# Tuning a minibinder against a DUF2203 domain-containing protein

The starting design is an 81-residue minibinder that meets its target, a DUF2203 domain-containing protein, through three strands, two helices and their connecting loops. Nothing here is measured: structures and binding outcomes alike are computed.

Target: MRSSKDRVLRDSDRSPLAGTGVEVGPGAGVGRSTPLRKTGPVPHTGAVFTLAQARHLVATLQPRIGELIRLRADLAELRADLADGGLSPLGGLAEIKGLEARLHGVVDELHEHDIQVKGIAPVLLDFPGERAGRPVLWCWLEGDTDVRWYHRVECGFAGRRPV

Starting binder: QEPYAPRRVRFEFPDGGVFEFSNDHIFFVDPDDDPAFAELVRQFLNFIPPSPSPDKPDTPSQLESIFRRFLRRLRRRRRAR

Predicted structure:
Amino acid sequence: MRSSKDRVLRDSDRSPLAGTGVEVGPGAGVGRSTPLRKTGPVPHTGAVFTLAQARHLVATLQPRIGELIRLRADLAELRADLADGGLSPLGGLAEIKGLEARLHGVVDELHEHDIQVKGIAPVLLDFPGERAGRPVLWCWLEGDTDVRWYHRVECGFAGRRPV
Amino acid sequence: QEPYAPRRVRFEFPDGGVFEFSNDHIFFVDPDDDPAFAELVRQFLNFIPPSPSPDKPDTPSQLESIFRRFLRRLRRRRRAR
Repeated sequence: MRSSKDRVLRDSDRSPLAGTGVEVGPGAGVGRSTPLRKTGPVPHTGAVFTLAQARHLVATLQPRIGELIRLRADLAELRADLADGGLSPLGGLAEIKGLEARLHGVVDELHEHDIQVKGIAPVLLDFPGERAGRPVLWCWLEGDTDVRWYHRVECGFAGRRPV
Repeated sequence: QEPYAPRRVRFEFPDGGVFEFSNDHIFFVDPDDDPAFAELVRQFLNFIPPSPSPDKPDTPSQLESIFRRFLRRLRRRRRAR
């Protein structure tokens, strides 16, 4: 709940500089409610995208990705409105559950295309691929106009390079 | 090559928002956070420079240095409006 989230932030803040609490170790994230389903490991399908296939699929799925972003924004707005004890033009608690279900549905649809959803705030999509005989992930981050990045599976987002 | 050891790398922003890289490279960003926080995280992710080597991901201390530079730039932009 909120106190656990605050306690984690306070416990990890060992730097005298504000906002420089970079900490390495086992994760201990705690949500205030039932969290959205984790994107989790990629379904084991053996799928391998060429860069062109990944680019095509991202382009084809832009309406669905846009819906994911809109659902995320609506959910955040509705939760903020209700937390203040006020009314929301988006509705109440039933509407929170409906938005959550629709958001999970979009994530599931992306997984059905063999896309790894690595985040939803911001949206981060990885596409299993191969480059120079080596397994990679083609990488698309919310706001990217196209798939222009990749990283080795073992290196993660921080190891990404231009294609 | 330095082993890639950390399970999570956690970044704490000045307003208390927290962003984590996980060991399986999945982000835990709570959708209940400030509506603008996802955009701030996106800006930080785009601030991380391309990896200089395909075999050597950034270390936690390199990511910390990058994060501190990002926060500096953010403070300057807020002052300059």

The binder's first strand pairs with the backbone of target E23 and G25, and its third with that of target K118. Its first helix lies against target A121, P122 and L141, and the following loop runs along target G159 to P162. Each step makes swaps in the best design so far, called the incumbent.

## Step 1

Q: True or false: F13Y/A38G strengthens binding?

A: False; predicted binding gets far weaker. Binder F13 grazes target G19, and binder A38, in the first helix, rests on target A121. The variant has no reliable pose. Glycine may cost both packing and helix stability, but neither swap is tested alone.

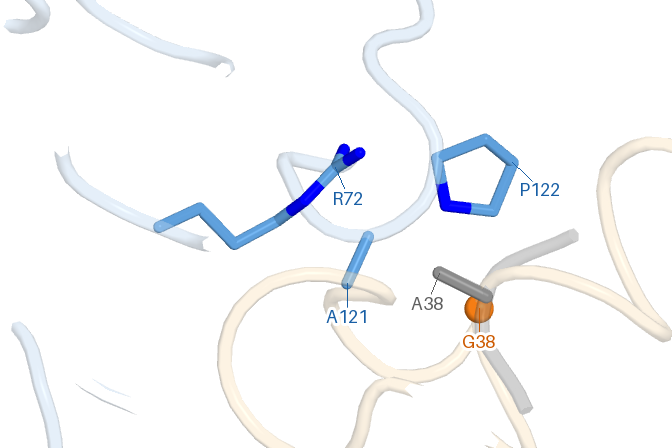
A38G on the earlier pose, with the old residue gray, the new one orange and target R72, A121 and P122 blue. Each close-up shows one of several predicted models, with close polar atoms joined by dashes; the text goes by what most predictions agree on, which may be fewer bonds.

## Step 2

Q: Does binding get worse or better with V29D?

A: Most likely neither, by prediction, so the incumbent stays. The third-strand valine sits against target A121, whereas aspartate only brushes target S33. The binder shifts, and its F27 loses the backbone hydrogen bond to target K118. The contacts do not explain why this costs so little.

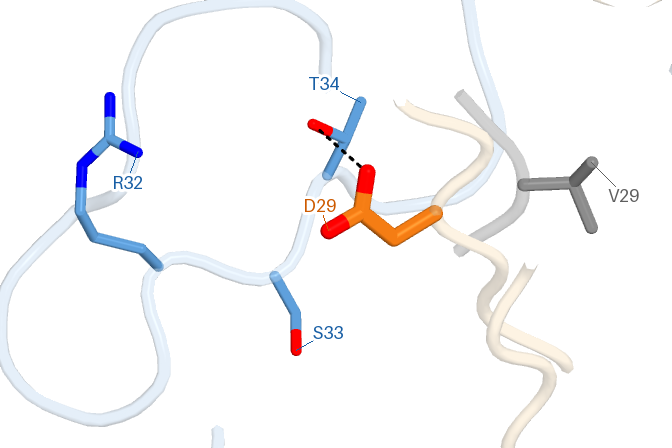
V29D on the new pose, with target R32, S33 and T34.

## Step 3

Q: Does P14I/I26L/I48L/D55I do anything to binding at all?

A: Yes, it greatly weakens predicted binding. Binder P14 and I48 hardly meet the target, but binder I26 leans on target K118, and binder D55 forms salt bridges with target R134 and R152. No convincing pose remains. Losing the loop's charge pairing is one plausible cause.

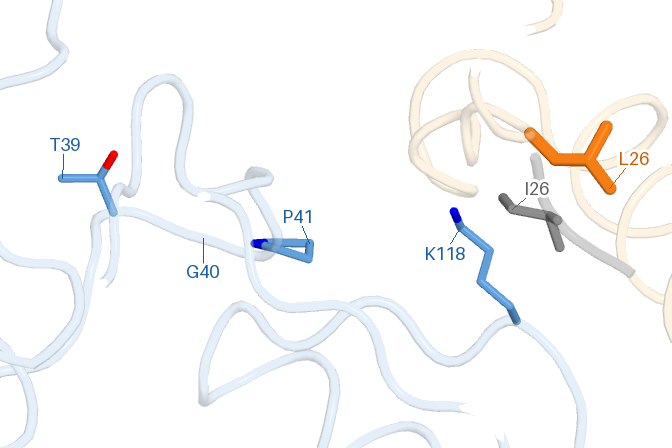
I26L with target T39, G40, P41 and K118.

## Step 4

Q: Which tag fits I26V/A38T/P54D/E64P: better, worse or tie?

A: Worse, by a large computed margin. Beforehand, these positions touch target K118, A121, R161 and V22, respectively; afterwards the binder cannot be placed with confidence. Proline may disrupt the second helix, or threonine may crowd the first helix's contact.

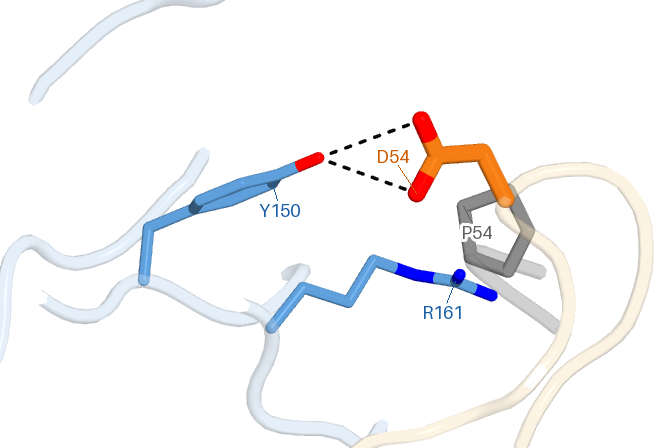
P54D with target Y150 and R161.

## Step 5

Q: How does I26V rate on its own?

A: Most likely neutral for predicted binding, and it is not kept. Valine rests on target K118 as isoleucine does, although binder F67 leaves target V22 as the pose shifts. The smaller branched side chain seems sufficient, which points to the other swaps in step 4.

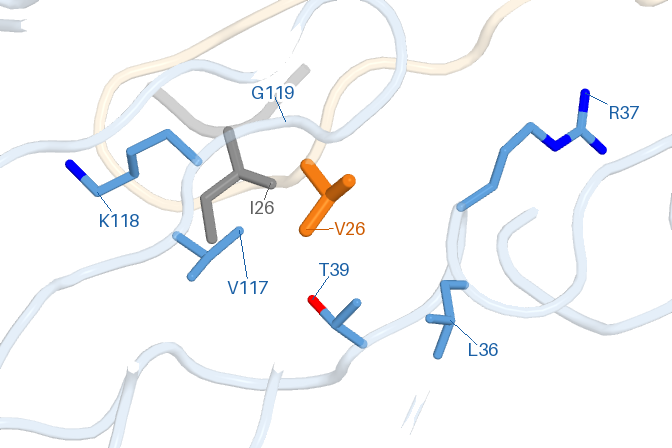
I26V on the new pose, with target V117, K118 and G119.

## Step 6

Q: True or false: F11L/L71Q strengthens binding?

A: False; modelled binding gets weaker. Binder F11, in the first strand, lies against target V22, while binder L71, in the second helix, skims target T20. The variant finds no dependable pose. Both swaps reduce hydrophobic surface, which may loosen the interface or the fold.

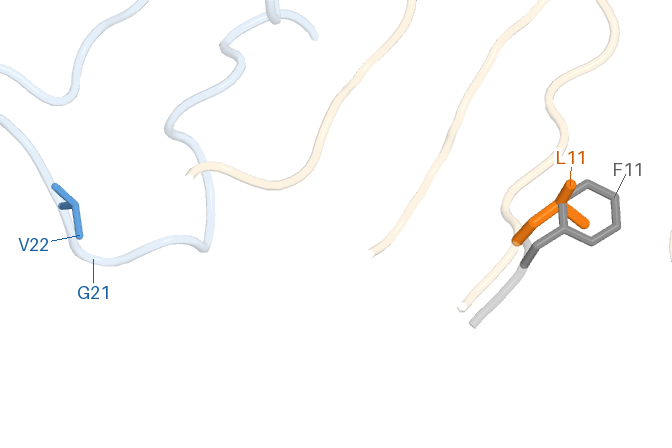
F11L with target G21 and V22.

## Step 7

Q: Does binding get worse or better with S51A/P54G?

A: Far worse, the prediction says. In the incumbent's loop, S51 hydrogen-bonds to target R160 and R161, while P54 bonds through its backbone to target R152 and rests on target R161. The variant's placement is uncertain. Trading rigid proline for glycine may leave this loop too flexible.

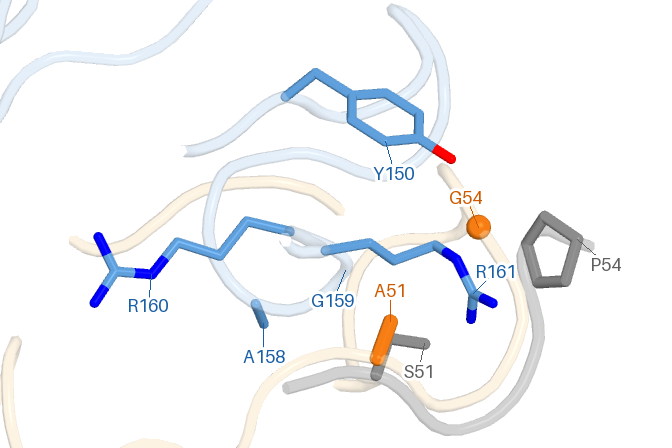
S51A/P54G on the earlier pose, with target Y150 and A158 to R161.

## Step 8

Q: Does R7K/P54E do anything to binding at all?

A: Yes, it strengthens predicted binding and becomes the incumbent. Binder K7 gives up arginine's contact with target P26. Binder E54 loses proline's backbone bond but lies against target Y150, R152 and R161, and the shifted pose brings binder P57 and D58 onto target A158. Glutamate plausibly suits this arginine-rich patch, though the two swaps cannot be separated.

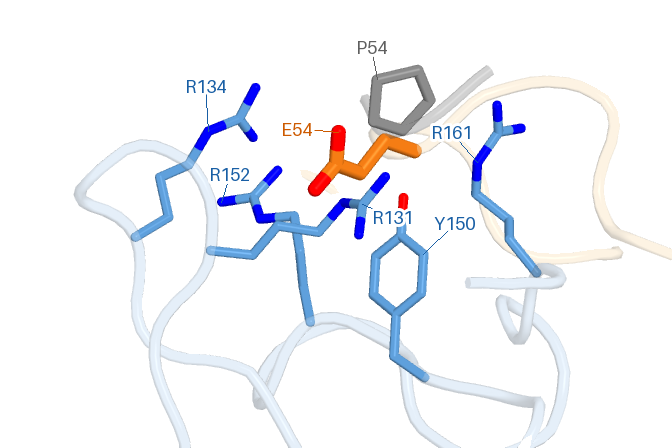
P54E with target R131, R134, Y150, R152 and R161.

## Step 9

Q: Which tag fits A38D: better, worse or tie?

A: Worse, with a large predicted loss. Alanine fits against target A121, but aspartate yields no trustworthy pose. This lone swap suggests that the spot tolerates charge or extra bulk poorly. The earlier variants carrying glycine and threonine are also consistent with a preference for alanine.

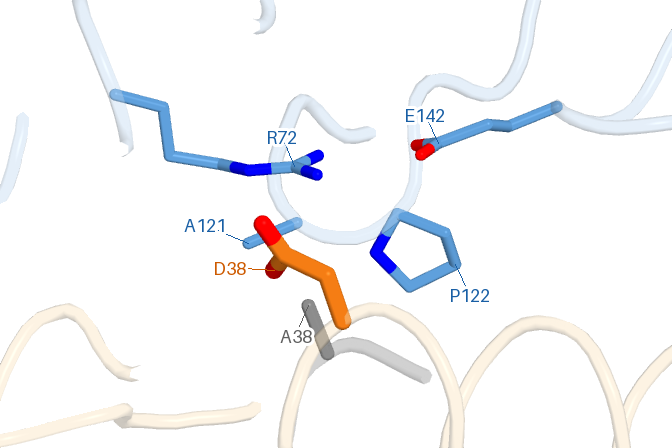
A38D on the earlier pose, with target R72, A121, P122 and E142.

## Step 10

Q: How does D58W rate as a change to binding?

A: Beneficial, as modelled, and it joins the incumbent. Tryptophan keeps the loop's backbone hydrogen bond to target A158 and also packs against that residue. Covering this nonpolar spot may outweigh the contacts that binder P52 and E54 lose with target R161.

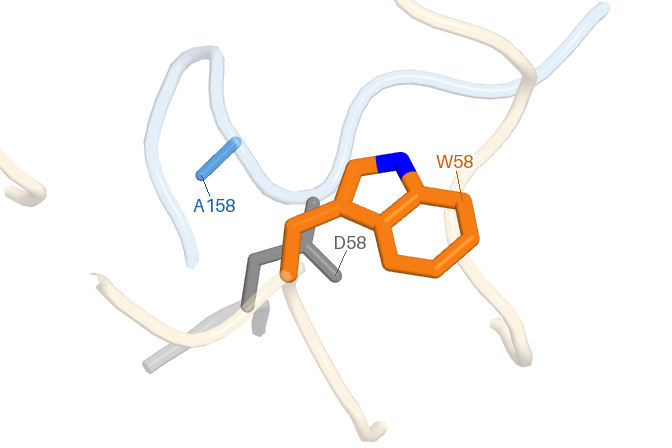
D58W with target A158.

## Step 11

Q: True or false: D33M/S51A strengthens binding?

A: False; predicted binding is essentially unchanged, and the incumbent stands. Binder D33, in a loop, has no lasting contact, and methionine only grazes target A76 and A121. Binder A51 loses serine's hydrogen bond to target G159 but retains the backbone bonds. The hydroxyl looks dispensable, casting suspicion on P54G in step 7.

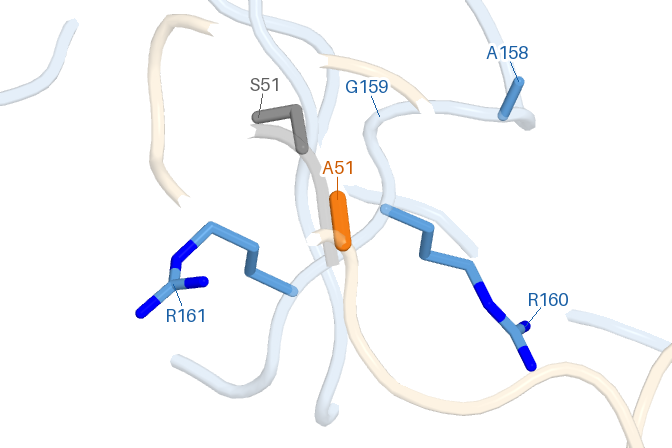
S51A with target A158 to R161.

## Step 12

Q: Does binding get worse or better with F27W/S51W?

A: Much worse, by prediction. Binder F27 now rests on target K38, and tryptophan there adds target K118 and L124. Binder W51 reaches target C155 but loses hydrogen bonds to target G159 and R160. Its bulk may pry the loop out of place, though either swap could be responsible.

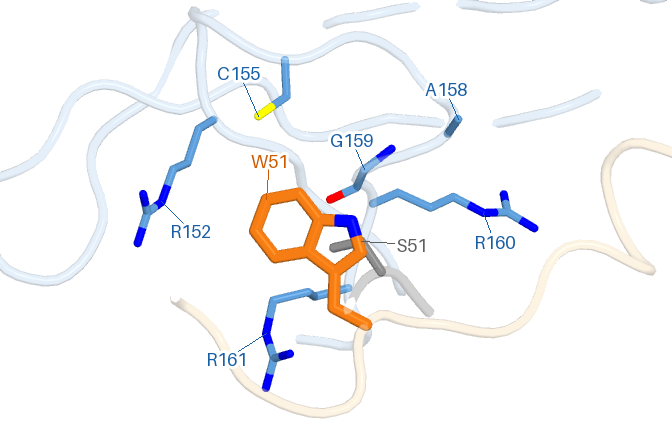
S51W with target R152, C155 and A158 to R161.

## Step 13

Q: Does L63F do anything to binding at all?

A: Yes, it weakens computed binding. This second-helix leucine brushes target A158, while phenylalanine makes no consistent contact. The shifted pose gains hydrogen bonds elsewhere, so the contacts leave the loss unexplained.

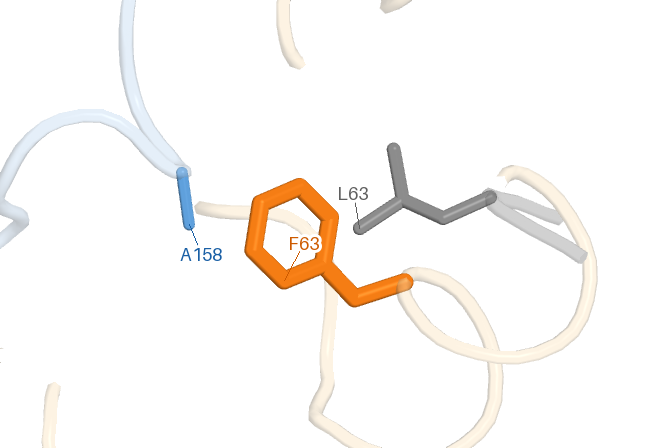
L63F with target A158.

## Step 14

Q: Which tag fits D32N/N46R: better, worse or tie?

A: A predicted tie, so neither loop swap is kept. Binder N32 loses aspartate's hydrogen bond to target S33 and just reaches target A76. Binder R46 turns glancing contacts into packing against target L141 and a salt bridge with target D144. Gain and loss may cancel.

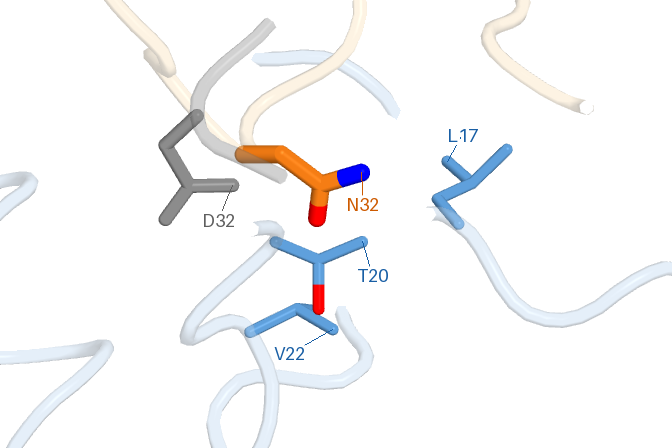
D32N on the new pose, with target L17, T20 and V22.

## Step 15

Q: How does E20V/F28P rate as a change to binding?

A: Neutral, as predicted, leaving the incumbent in place. Binder position 20 makes no lasting contact either way. In the third strand, proline trades phenylalanine's contacts with target L36, G119 and I120 for target A121, suggesting that the aromatic ring is not essential.

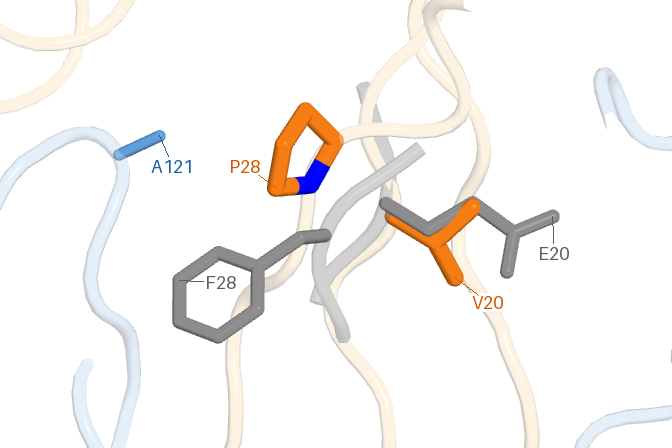
E20V/F28P on the new pose, with target A121.

## Step 16

Q: True or false: S22Q/N23G/D33M/E54N strengthens binding?

A: True, predicted binding improves, and the swaps are kept. Binder position 22 stays off the interface, while G23 replaces asparagine's faint contacts with a backbone hydrogen bond to target F157. Unlike aspartate, binder M33 nestles among target T34, R72, L75, L103 and I120. Binder N54 hydrogen-bonds to target Y150, giving up glutamate's salt bridge with target R131. Binder D24 gains a salt bridge with target K118, albeit near the like-charged target D126.

D33M also appears in the tie at step 11, so its snug fit may depend on the shifted pose, perhaps permitted by glycine's flexibility.

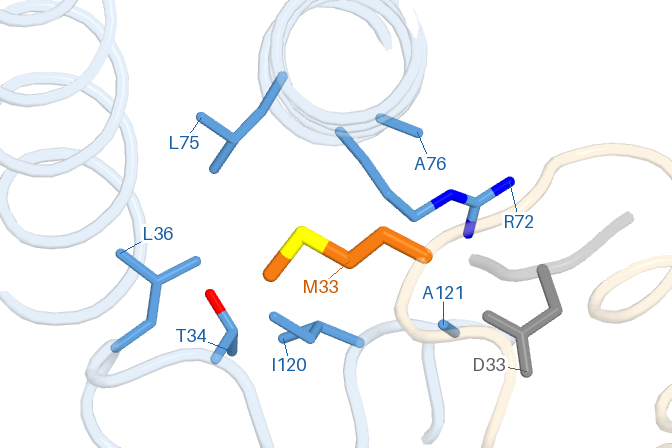
D33M on the new pose, with target T34, R72, L75 and I120.

## What the target wants

The best design carries R7K/S22Q/N23G/D33M/P54N/D58W. It is predicted to bind far better than the start, with a confidently modelled interface.

Final binder: QEPYAPKRVRFEFPDGGVFEFQGDHIFFVDPDMDPAFAELVRQFLNFIPPSPSNDKPWTPSQLESIFRRFLRRLRRRRRAR

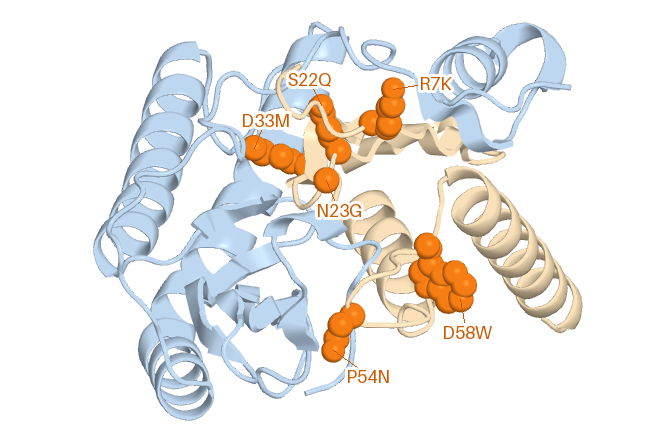
The final complex, with the target pale blue, the binder pale orange and side chains that differ from the start as orange spheres.

The predictions favor a binder that follows target F157 to R161 with backbone hydrogen bonds, here from binder G23, S51 and W58. Tryptophan at 58 is the only gain traced to a single swap. Small residues appear to suit positions 23 and 51, and glutamate or asparagine at 54 accompanies gains near target Y150.

They also favor nonpolar packing: binder A38 on target A121, binder F21, I26, V41 and L45 across target P122, L124, L141 and F157, and binder M33 beside target L75, L103 and I120. Acidic binder D24, D32 and D55 pair with target K118, R79 and R152, respectively.

The clearest swaps to avoid are A38D and L63F. Glycine at 54, tryptophan at 51, helix-breaking residues and removal of binder D55 also look risky, though that evidence comes only from combined swaps.